Interviewer: Let's begin with the surface the binder covers. What is there?

Designer: The target is a DUF943 family protein from Enterobacterales. The binder, a 75-residue miniprotein, lies across several strands and their neighbouring loops. That surface mixes acidic and basic side chains with exposed aromatic ones, so it offers both charge and grease. Every structure and every verdict here is computed, from a score on a modelled interface; nothing is measured.

Interviewer: Here are the starting sequences.
Target: MAVDRELNFANVAVKHFPLTDNGKVDWWRDHKQILKEKFSIPVPAKNGDWYISVWNYGDGFKAKPNGDIRIFNADTQDMLCFNNDDGKCIDKDLLMRIEGNRDGSVDIQVGDKTIAIKS
Starting binder: QYRVEMEPSKDGTSFRLRSIDGSPLDPNSKDSYIEFKVSDLKDDNSVEFTAKDGKRYRVSINFRAQEAFVKEIPQ

This is the structural model for those sequences.
Amino acid sequence: MAVDRELNFANVAVKHFPLTDNGKVDWWRDHKQILKEKFSIPVPAKNGDWYISVWNYGDGFKAKPNGDIRIFNADTQDMLCFNNDDGKCIDKDLLMRIEGNRDGSVDIQVGDKTIAIKS
Amino acid sequence: QYRVEMEPSKDGTSFRLRSIDGSPLDPNSKDSYIEFKVSDLKDDNSVEFTAKDGKRYRVSINFRAQEAFVKEIPQ
């Protein structure tokens, strides 16, 4: 499991991710403690919001694509690089998004669904 | 709540948000997207706007992944 964090956003690359929506929600329940204890995520903003995006590790880390991967533009959209390291980039394949709120509630986005989780 | 896709401009100075279901976002345009300048983002990489439905929203940008998150601001 690879983790990168900036502000209240974290990106997590995983192998062997569950295929079903219920399995994906269970993945969050099973890993939230490890993510906090070993990787120090999530880190809420002052307003209480935080975000974790879960990406397929896929073929693994690759060397940087052509061009500067840190430039925010349309030409660099297809890869995600960890820790500003251009030797640790993956092809984007989003598996799940997890959003935390001030009241402690969590919303999980899988496919076209948003699934609310009690705090 | 809107689920959106983000498209950065080629020069990286702006971006467009489109609702995944095609719902209009910008009250001042018939286009399916709303556009923001990167320079208008706050220090926490967010910007607020009033959507076509008359409600207030906050956009938060994950620059590393080029993702956008939209949440309604409580009134």

Interviewer: The first step combines Ser14Gly and Phe15Tyr, both on the binder's second strand. Do they hurt binding?

Designer: Yes, the prediction is worse, so the start remains the current lead. Phe15 packs on target Phe72. Tyr15 instead hydrogen-bonds to the backbone of target Arg70, and binder residues Met6, Val38 and Phe63 lose Phe72 too. Residue 14 touches nothing steadily either way. Plausibly, the added hydroxyl suits this greasy cluster poorly.

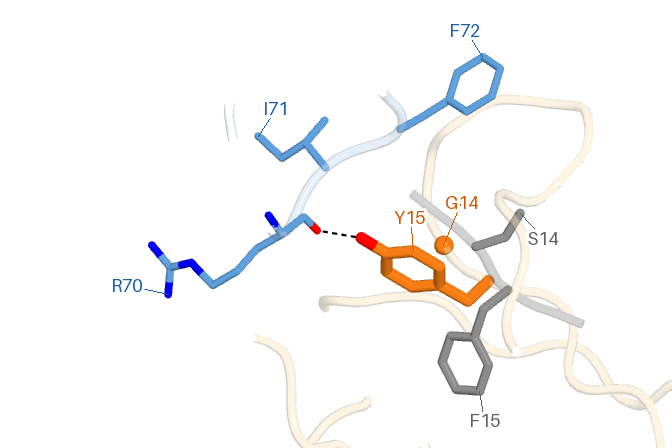
Phe15Tyr and Ser14Gly, old side chains gray and new ones orange, with target Arg70, Ile71 and Phe72 in blue. These views use one predicted model apiece and draw its polar contacts as dashes; the text goes by what most predictions agree on, which may be fewer bonds.

Interviewer: Next come Asp43Asn in a loop, with Gln66Glu and Glu67Arg on the last strand. Would the binder bind better or worse?

Designer: Much worse, by the prediction, and the lead stands. In the lead, Gln66 packs on target Phe72 and Gln77 and hydrogen-bonds to Thr76. Glu67 pairs with target Arg97, bonds to Ser53 and packs on Trp55. Asp43 only grazes Leu7. The model of the variant is too uncertain to read, but Arg67 would probably repel Arg97, like charge against like.

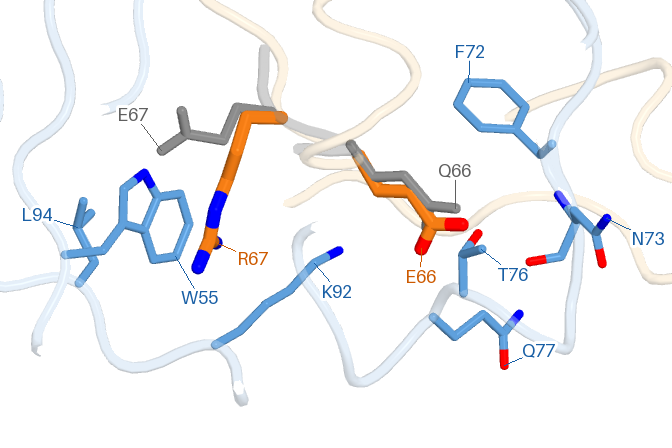
Gln66Glu and Glu67Arg, with target Trp55, Phe72, Asn73, Thr76, Gln77, Lys92 and Leu94.

Interviewer: Then Pro8Leu on the first strand and Lys71Met on the last. Is that variant worse than the current lead?

Designer: Yes, far worse as modelled, so neither is kept. Pro8 packs on target Phe72 and Gln77. Lys71 does more: a salt bridge with Asp49, hydrogen bonds to Asn101 and the backbone of Gly100, and packing on Tyr51. The new contacts can't be trusted in detail, but uncharged methionine cannot form that salt bridge, a likely part of the loss.

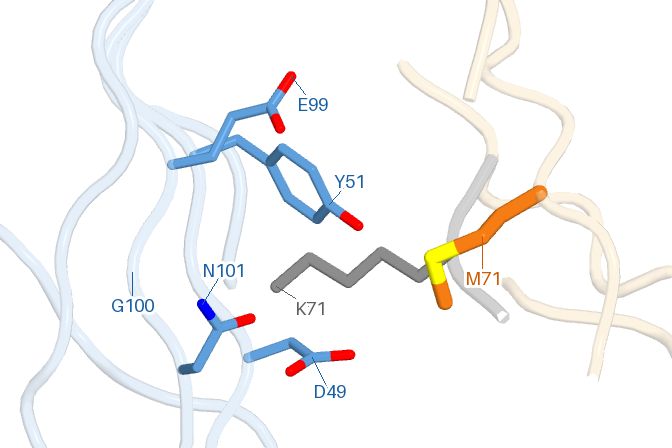
Lys71Met, with target Asp49, Tyr51, Glu99, Gly100 and Asn101.

Interviewer: What affinity change is expected for Asn62Tyr with Phe63Tyr, neighbours at the end of strand five?

Designer: A decrease; the lead is unchanged. Yet Tyr62 keeps Asn62's hydrogen bond to target Asn11 and its packing on Phe9, and adds Glu6 and Ala10. Tyr63 still packs on Phe72. Arg64 gains Asn84, while binder Asn45 loses Leu7. These contacts don't explain the drop.

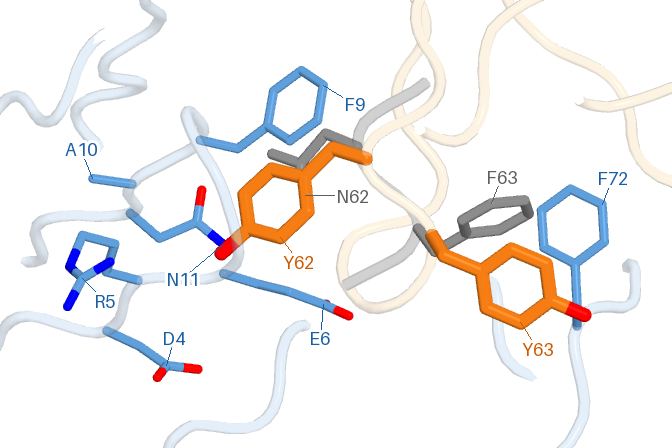
Asn62Tyr and Phe63Tyr, with target Asp4, Arg5, Glu6, Phe9, Ala10, Asn11 and Phe72.

Interviewer: Now Phe15Leu, Glu67Arg and Ala68Gly together. Do they hurt binding?

Designer: Yes, badly, according to the prediction, and all three are dropped. Phe15's aromatic packing on Phe72 and Glu67's pairing with Arg97 are both at stake; Ala68 merely brushes Arg97. The variant's contacts are unclear. Reversing the charge at 67 is again a reasonable suspect, though not an isolated one.

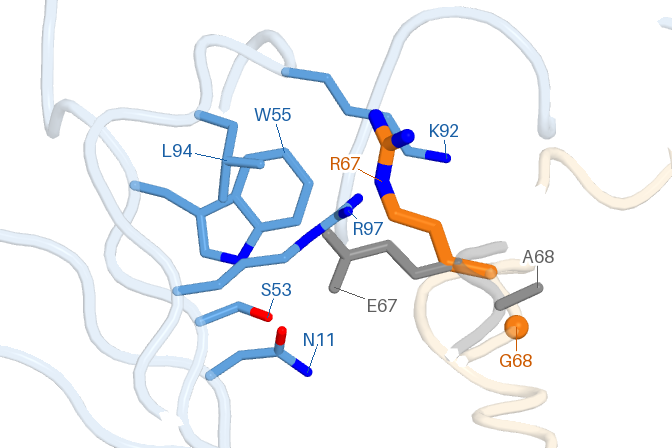
Glu67Arg and Ala68Gly, with target Asn11, Ser53, Trp55, Lys92, Leu94 and Arg97.

Interviewer: Ser9Ile, in a loop, joins Lys71Met. Better or worse?

Designer: Worse, apparently, so the lead holds. Ser9 has only slight contact with target Phe72, whereas Lys71 holds Asp49, Gly100 and Asn101. The model gives no reliable view of the replacements. Losing the lysine's charge probably matters, but Ser9Ile may contribute.

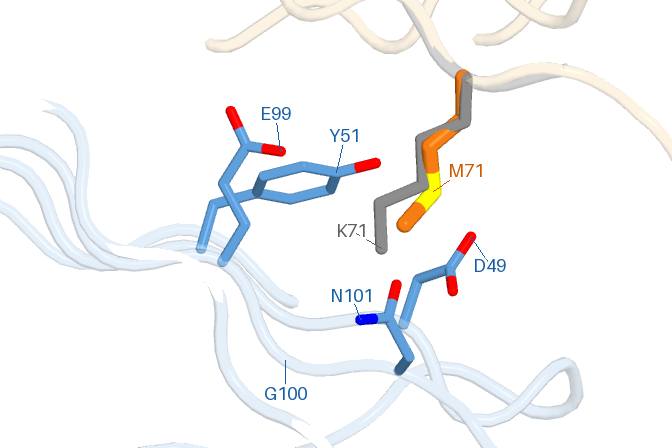
Lys71Met, laid onto the earlier design's position, with target Asp49, Tyr51, Glu99, Gly100 and Asn101.

Interviewer: The next step is Arg3Glu, Asp44Glu and Lys71Leu. Is this variant worse than the lead?

Designer: No, it is predicted to be about equivalent, and the lead is kept. Arg3 gives up a hydrogen bond to the backbone of target Gly111. Leu71 keeps only packing on Asp49. Meanwhile Glu44 reaches Ala45 and Lys46, Asp43 forms a salt bridge with Lys46, and the whole binder shifts. The new acid-to-lysine contacts may offset the losses.

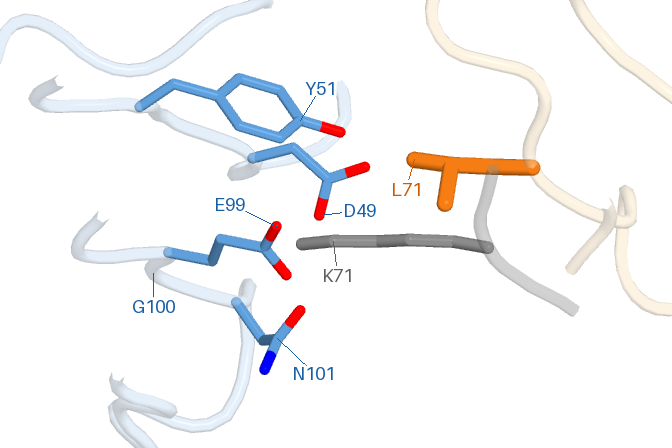
Lys71Leu, with target Asp49, Tyr51, Glu99, Gly100 and Asn101.

Interviewer: And the expected affinity change for Pro8Met, Asp44Glu and Glu67Arg?

Designer: A decrease, so nothing carries forward. Pro8 packs on target Phe72 and Gln77, Asp44 grazes Leu7, and Glu67 pairs with Arg97. How the new side chains sit is uncertain. Arginine facing arginine is once more a likely problem, but three replacements arrive together.

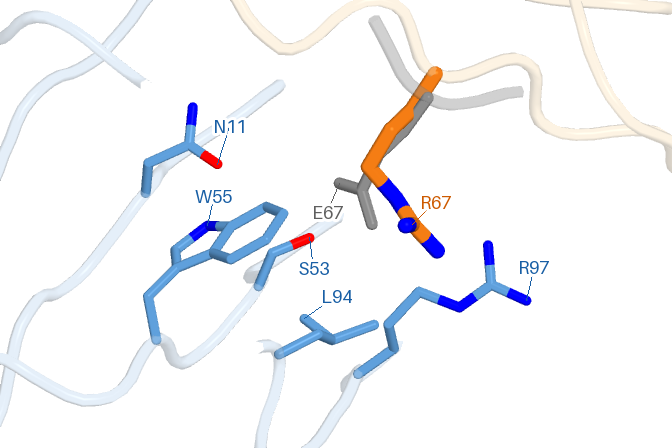
Glu67Arg, with target Asn11, Ser53, Trp55, Leu94 and Arg97.

Interviewer: Ser9Ala and Ile61Thr are both small changes. Do they hurt binding?

Designer: Yes, the prediction is worse, and the lead stays. Ser9's faint touch on Phe72 disappears. Thr61, like Ile61, only skims target Phe9. Glu67 newly packs on Arg97, but Asn45 loses Leu7. Such modest shifts don't clearly account for the result.

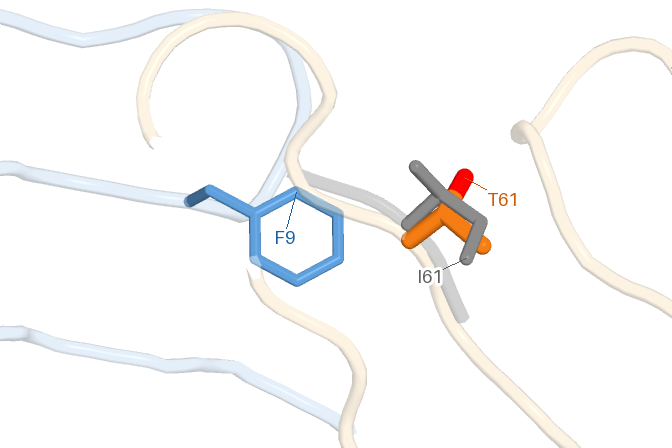
Ile61Thr, with target Phe9.

Interviewer: Phe15Trp, Arg58Pro and Arg64Phe come next. Would binding be better or worse?

Designer: Far worse, in the model's judgement; all three are discarded. Phe15 packs on Phe72, Arg58 lies lightly against Asn47 and Asp49, and loop residue Arg64 forms salt bridges with target Asp4 and Glu6. The variant's own contacts can't be read, but phenylalanine cannot replace those charge pairs, which probably costs something.

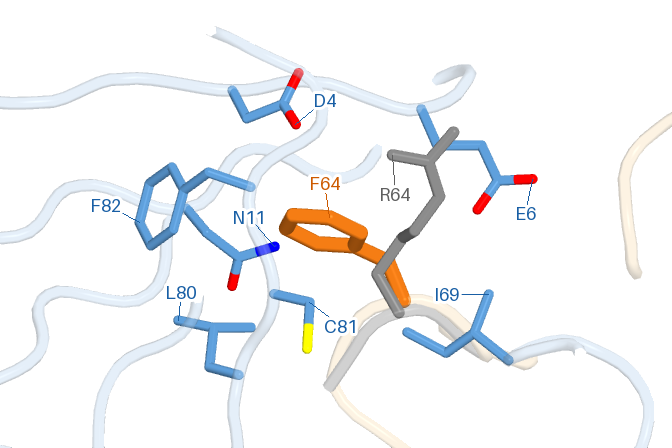
Arg64Phe, with target Asp4, Glu6, Asn11, Ile69, Leu80, Cys81 and Phe82.

Interviewer: Is the variant with Ser60Tyr and Gln66Leu worse than the current lead?

Designer: Yes, predicted far worse, so the lead survives. Ser60 fits against target Phe9 and Tyr51, and Gln66 against Phe72, Gln77 and Thr76. The new arrangement is unresolved. Tyrosine is much larger than serine and may crowd its spot, but the pair can't be separated.

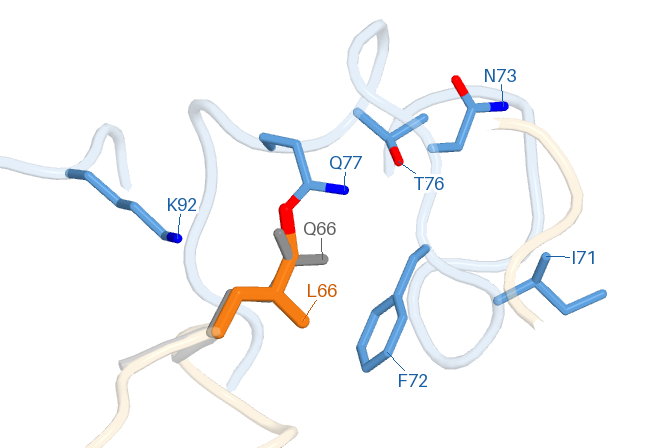
Gln66Leu, with target Ile71, Phe72, Asn73, Thr76, Gln77 and Lys92.

Interviewer: What change is expected from Arg3His with Asp44Val?

Designer: A decrease, and both are left behind. His3 loses Arg3's hydrogen bond to the Gly111 backbone. Val44 does pack on target Ala45, and Arg58 gains a salt bridge with Asp49, but Val38 lets go of Phe72. The gains evidently don't compensate in the prediction; which loss matters most is unclear.

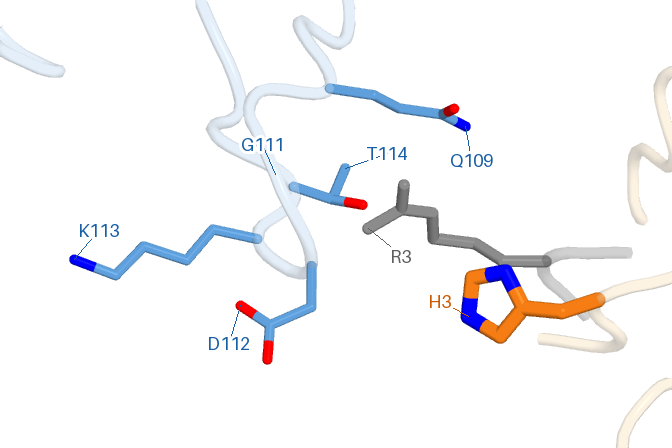
Arg3His, with target Gln109, Gly111, Asp112, Lys113 and Thr114.

Interviewer: Three last-strand replacements follow: Glu67Gln, Phe69Asn and Lys71Leu. Do they hurt binding?

Designer: Yes, severely, as predicted, and the lead stands. Glu67 and Lys71 carry the polar contacts already described, while Phe69 packs on target Phe9, Tyr51, Arg97 and Glu99. The variant's contacts are not dependable. Small, polar asparagine cannot supply phenylalanine's aromatic surface, a probable but unisolated cause.

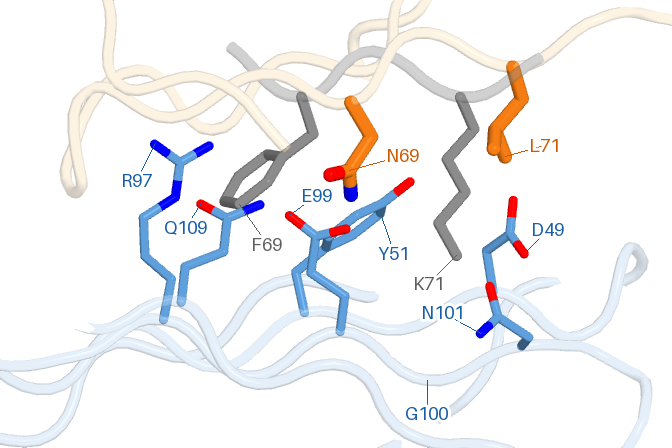
Lys71Leu and Phe69Asn, laid onto the earlier design's position, with target Asp49, Tyr51, Arg97, Glu99, Gly100, Asn101 and Gln109.

Interviewer: With Asp44Phe and Ile61Val, would the binder bind better or worse?

Designer: Better, by the prediction, and both become part of the current lead. Asp44 barely reaches Leu7; Phe44 packs on target Leu7, Asn8 and Ala45. Val61 still only skims Phe9, and Asn45 gives up Leu7. The larger greasy surface at 44 is the likelier source of the gain.

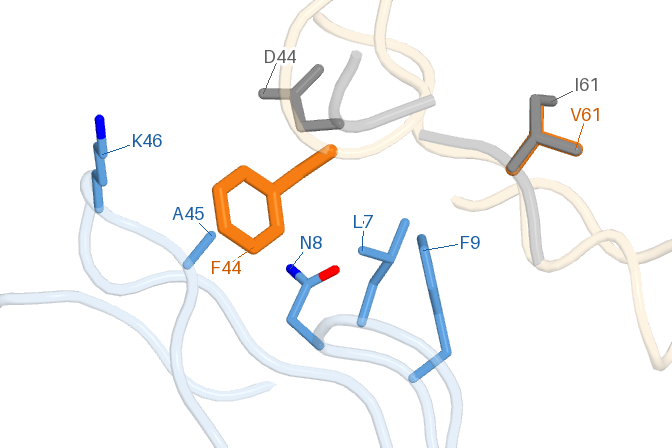
Asp44Phe and Ile61Val, with target Leu7, Asn8, Phe9, Ala45 and Lys46.

Interviewer: From that lead, Asp43Glu, Asn62Asp and Ile73Val. Is the variant worse?

Designer: No, it is predicted better, and all three are carried forward. Glu43 comes near target Lys46. Asp62 keeps the packing on Phe9 and the hydrogen bond to Asn11, despite sitting near the like charge of Glu6. Residue 73 makes no steady contact. Glu67 trades Ser53 for a salt bridge with Lys92. Added acid near lysines may help, but no single replacement earns the credit.

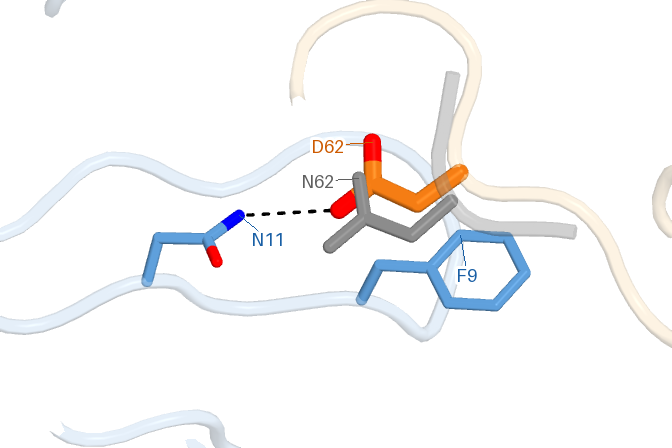
Asn62Asp, with target Phe9 and Asn11.

Interviewer: What affinity change is expected for Gln66Val and Glu67Gln?

Designer: An increase, so both join the lead. Val66 drops the hydrogen bonds to Asn73, Thr76 and Gln77 but still packs on target Phe72 and Gln77. Gln67 swaps salt bridges with Lys92 and Arg97 for hydrogen bonds to Ser53 and Arg97, keeping Trp55. Nearby, Lys10 pairs with Asp75. Valine perhaps suits the greasy side of Phe72, though the two changes aren't separated.

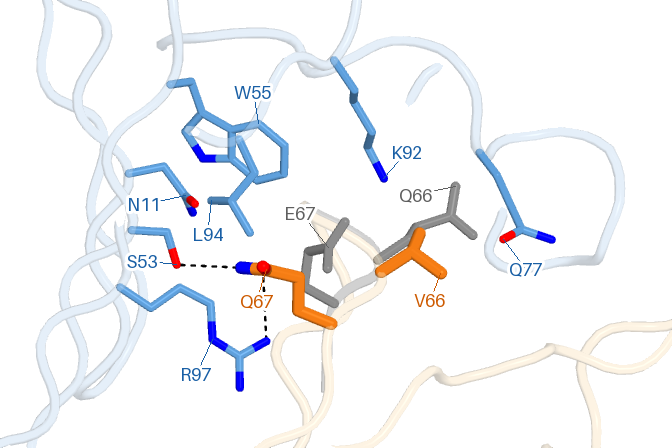
Gln66Val and Glu67Gln, with target Asn11, Ser53, Trp55, Gln77, Lys92, Leu94 and Arg97.

Interviewer: Do Pro8Leu, Val61Phe and Asp62Tyr hurt binding?

Designer: Yes, a large predicted loss; the lead is untouched. Leu8 loses Pro8's packing on Phe72, Asn73 and Gln77, leaving a backbone hydrogen bond to Gln77. Tyr62 packs on Glu6 and Phe9 but loses its bond to Asn11, which Gln67 picks up. Phe61 still just skims Phe9. Lys10's salt bridge with Asp75 also goes, a plausible share of the cost.

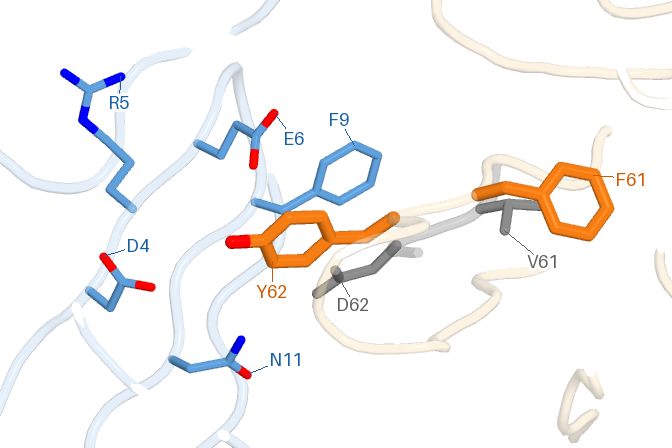
Asp62Tyr and Val61Phe, with target Asp4, Arg5, Glu6, Phe9 and Asn11.

Interviewer: Val38Leu, Phe44Tyr and Ala68Tyr: better or worse?

Designer: Worse, the model suggests, so none is kept. All three positions hold their main contacts: Leu38 on Phe72, Tyr44 on Leu7, Asn8 and Ala45, and Tyr68's backbone on Arg97. Elsewhere, Arg3 loses Gln109, Pro8 loses Gln77 and Ser9 loses its backbone hydrogen bond with target Ala74. The contacts don't show which replacement is responsible.

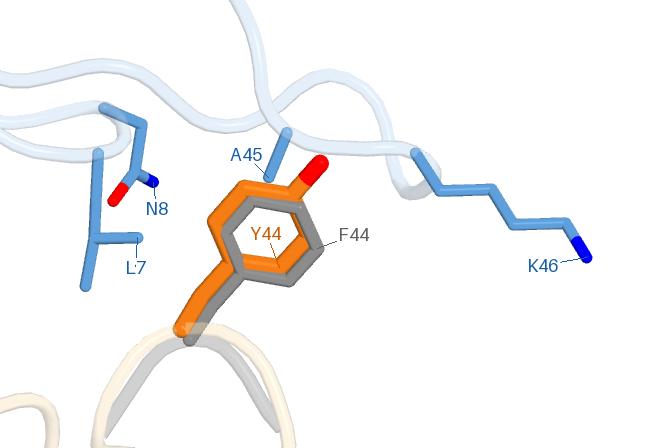
Phe44Tyr, with target Leu7, Asn8, Ala45 and Lys46.

Interviewer: And Asp62Asn with Lys71Arg? Is this variant worse than the lead?

Designer: Yes, far worse in the prediction, and the lead remains. Asn62 keeps Phe9 but loses the hydrogen bond to Asn11. Arg71 retains Lys71's contacts and adds Tyr51, Glu99 and Asp107. On contacts alone that looks richer, so they don't explain the size of the fall.

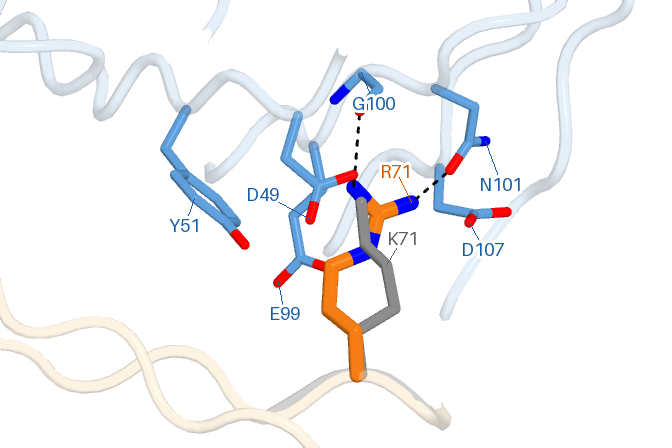
Lys71Arg, with target Asp49, Tyr51, Glu99, Gly100, Asn101 and Asp107.

Interviewer: So which design finishes best?

Designer: The lead carrying Asp43Glu, Asp44Phe, Ile61Val, Asn62Asp, Gln66Val, Glu67Gln and Ile73Val. It is predicted to bind far better than the start.
Final binder: QYRVEMEPSKDGTSFRLRSIDGSPLDPNSKDSYIEFKVSDLKEFNSVEFTAKDGKRYRVSVDFRAVQAFVKEVPQ

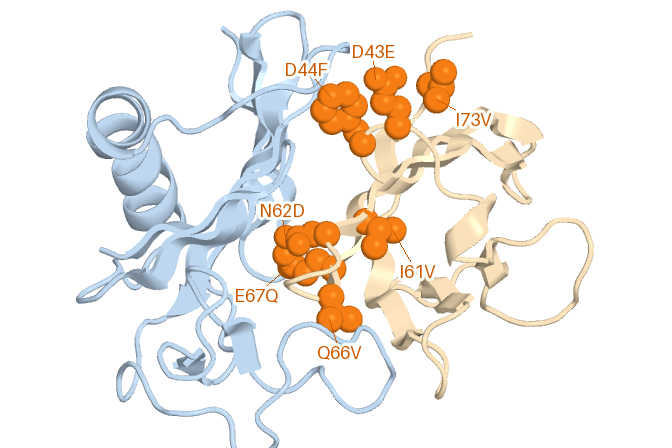
The final complex, target pale blue and binder pale orange, with side chains that differ from the start as orange spheres.

Interviewer: What does this target want from a binder?

Designer: The predictions favor grease around target Phe72: Met6, Pro8, Val38, Phe63 and a compact valine at 66. Every replacement tried at 8 or 15 loses, though always in company. At 44, phenylalanine over Leu7 and Ala45 is favored; valine and tyrosine appear only in losing sets, and glutamate gives no gain. Phe69 should probably stay aromatic.

Charge needs matching. Lysine at 71 faces Asp49, and arginine at 64 faces Asp4 and Glu6. Replacing Lys71 never improves the prediction, though one leucine variant breaks even alongside other changes. At 67, glutamine or glutamate can engage Arg97; arginine is best avoided, since all three sets containing it lose. Aspartate at 62 appears in the best design, while tyrosine there loses twice, never alone.

Finally, more contacts don't guarantee a better prediction, as Lys71Arg with Asp62Asn shows. Most steps mix replacements, so testing them singly would sharpen these lessons.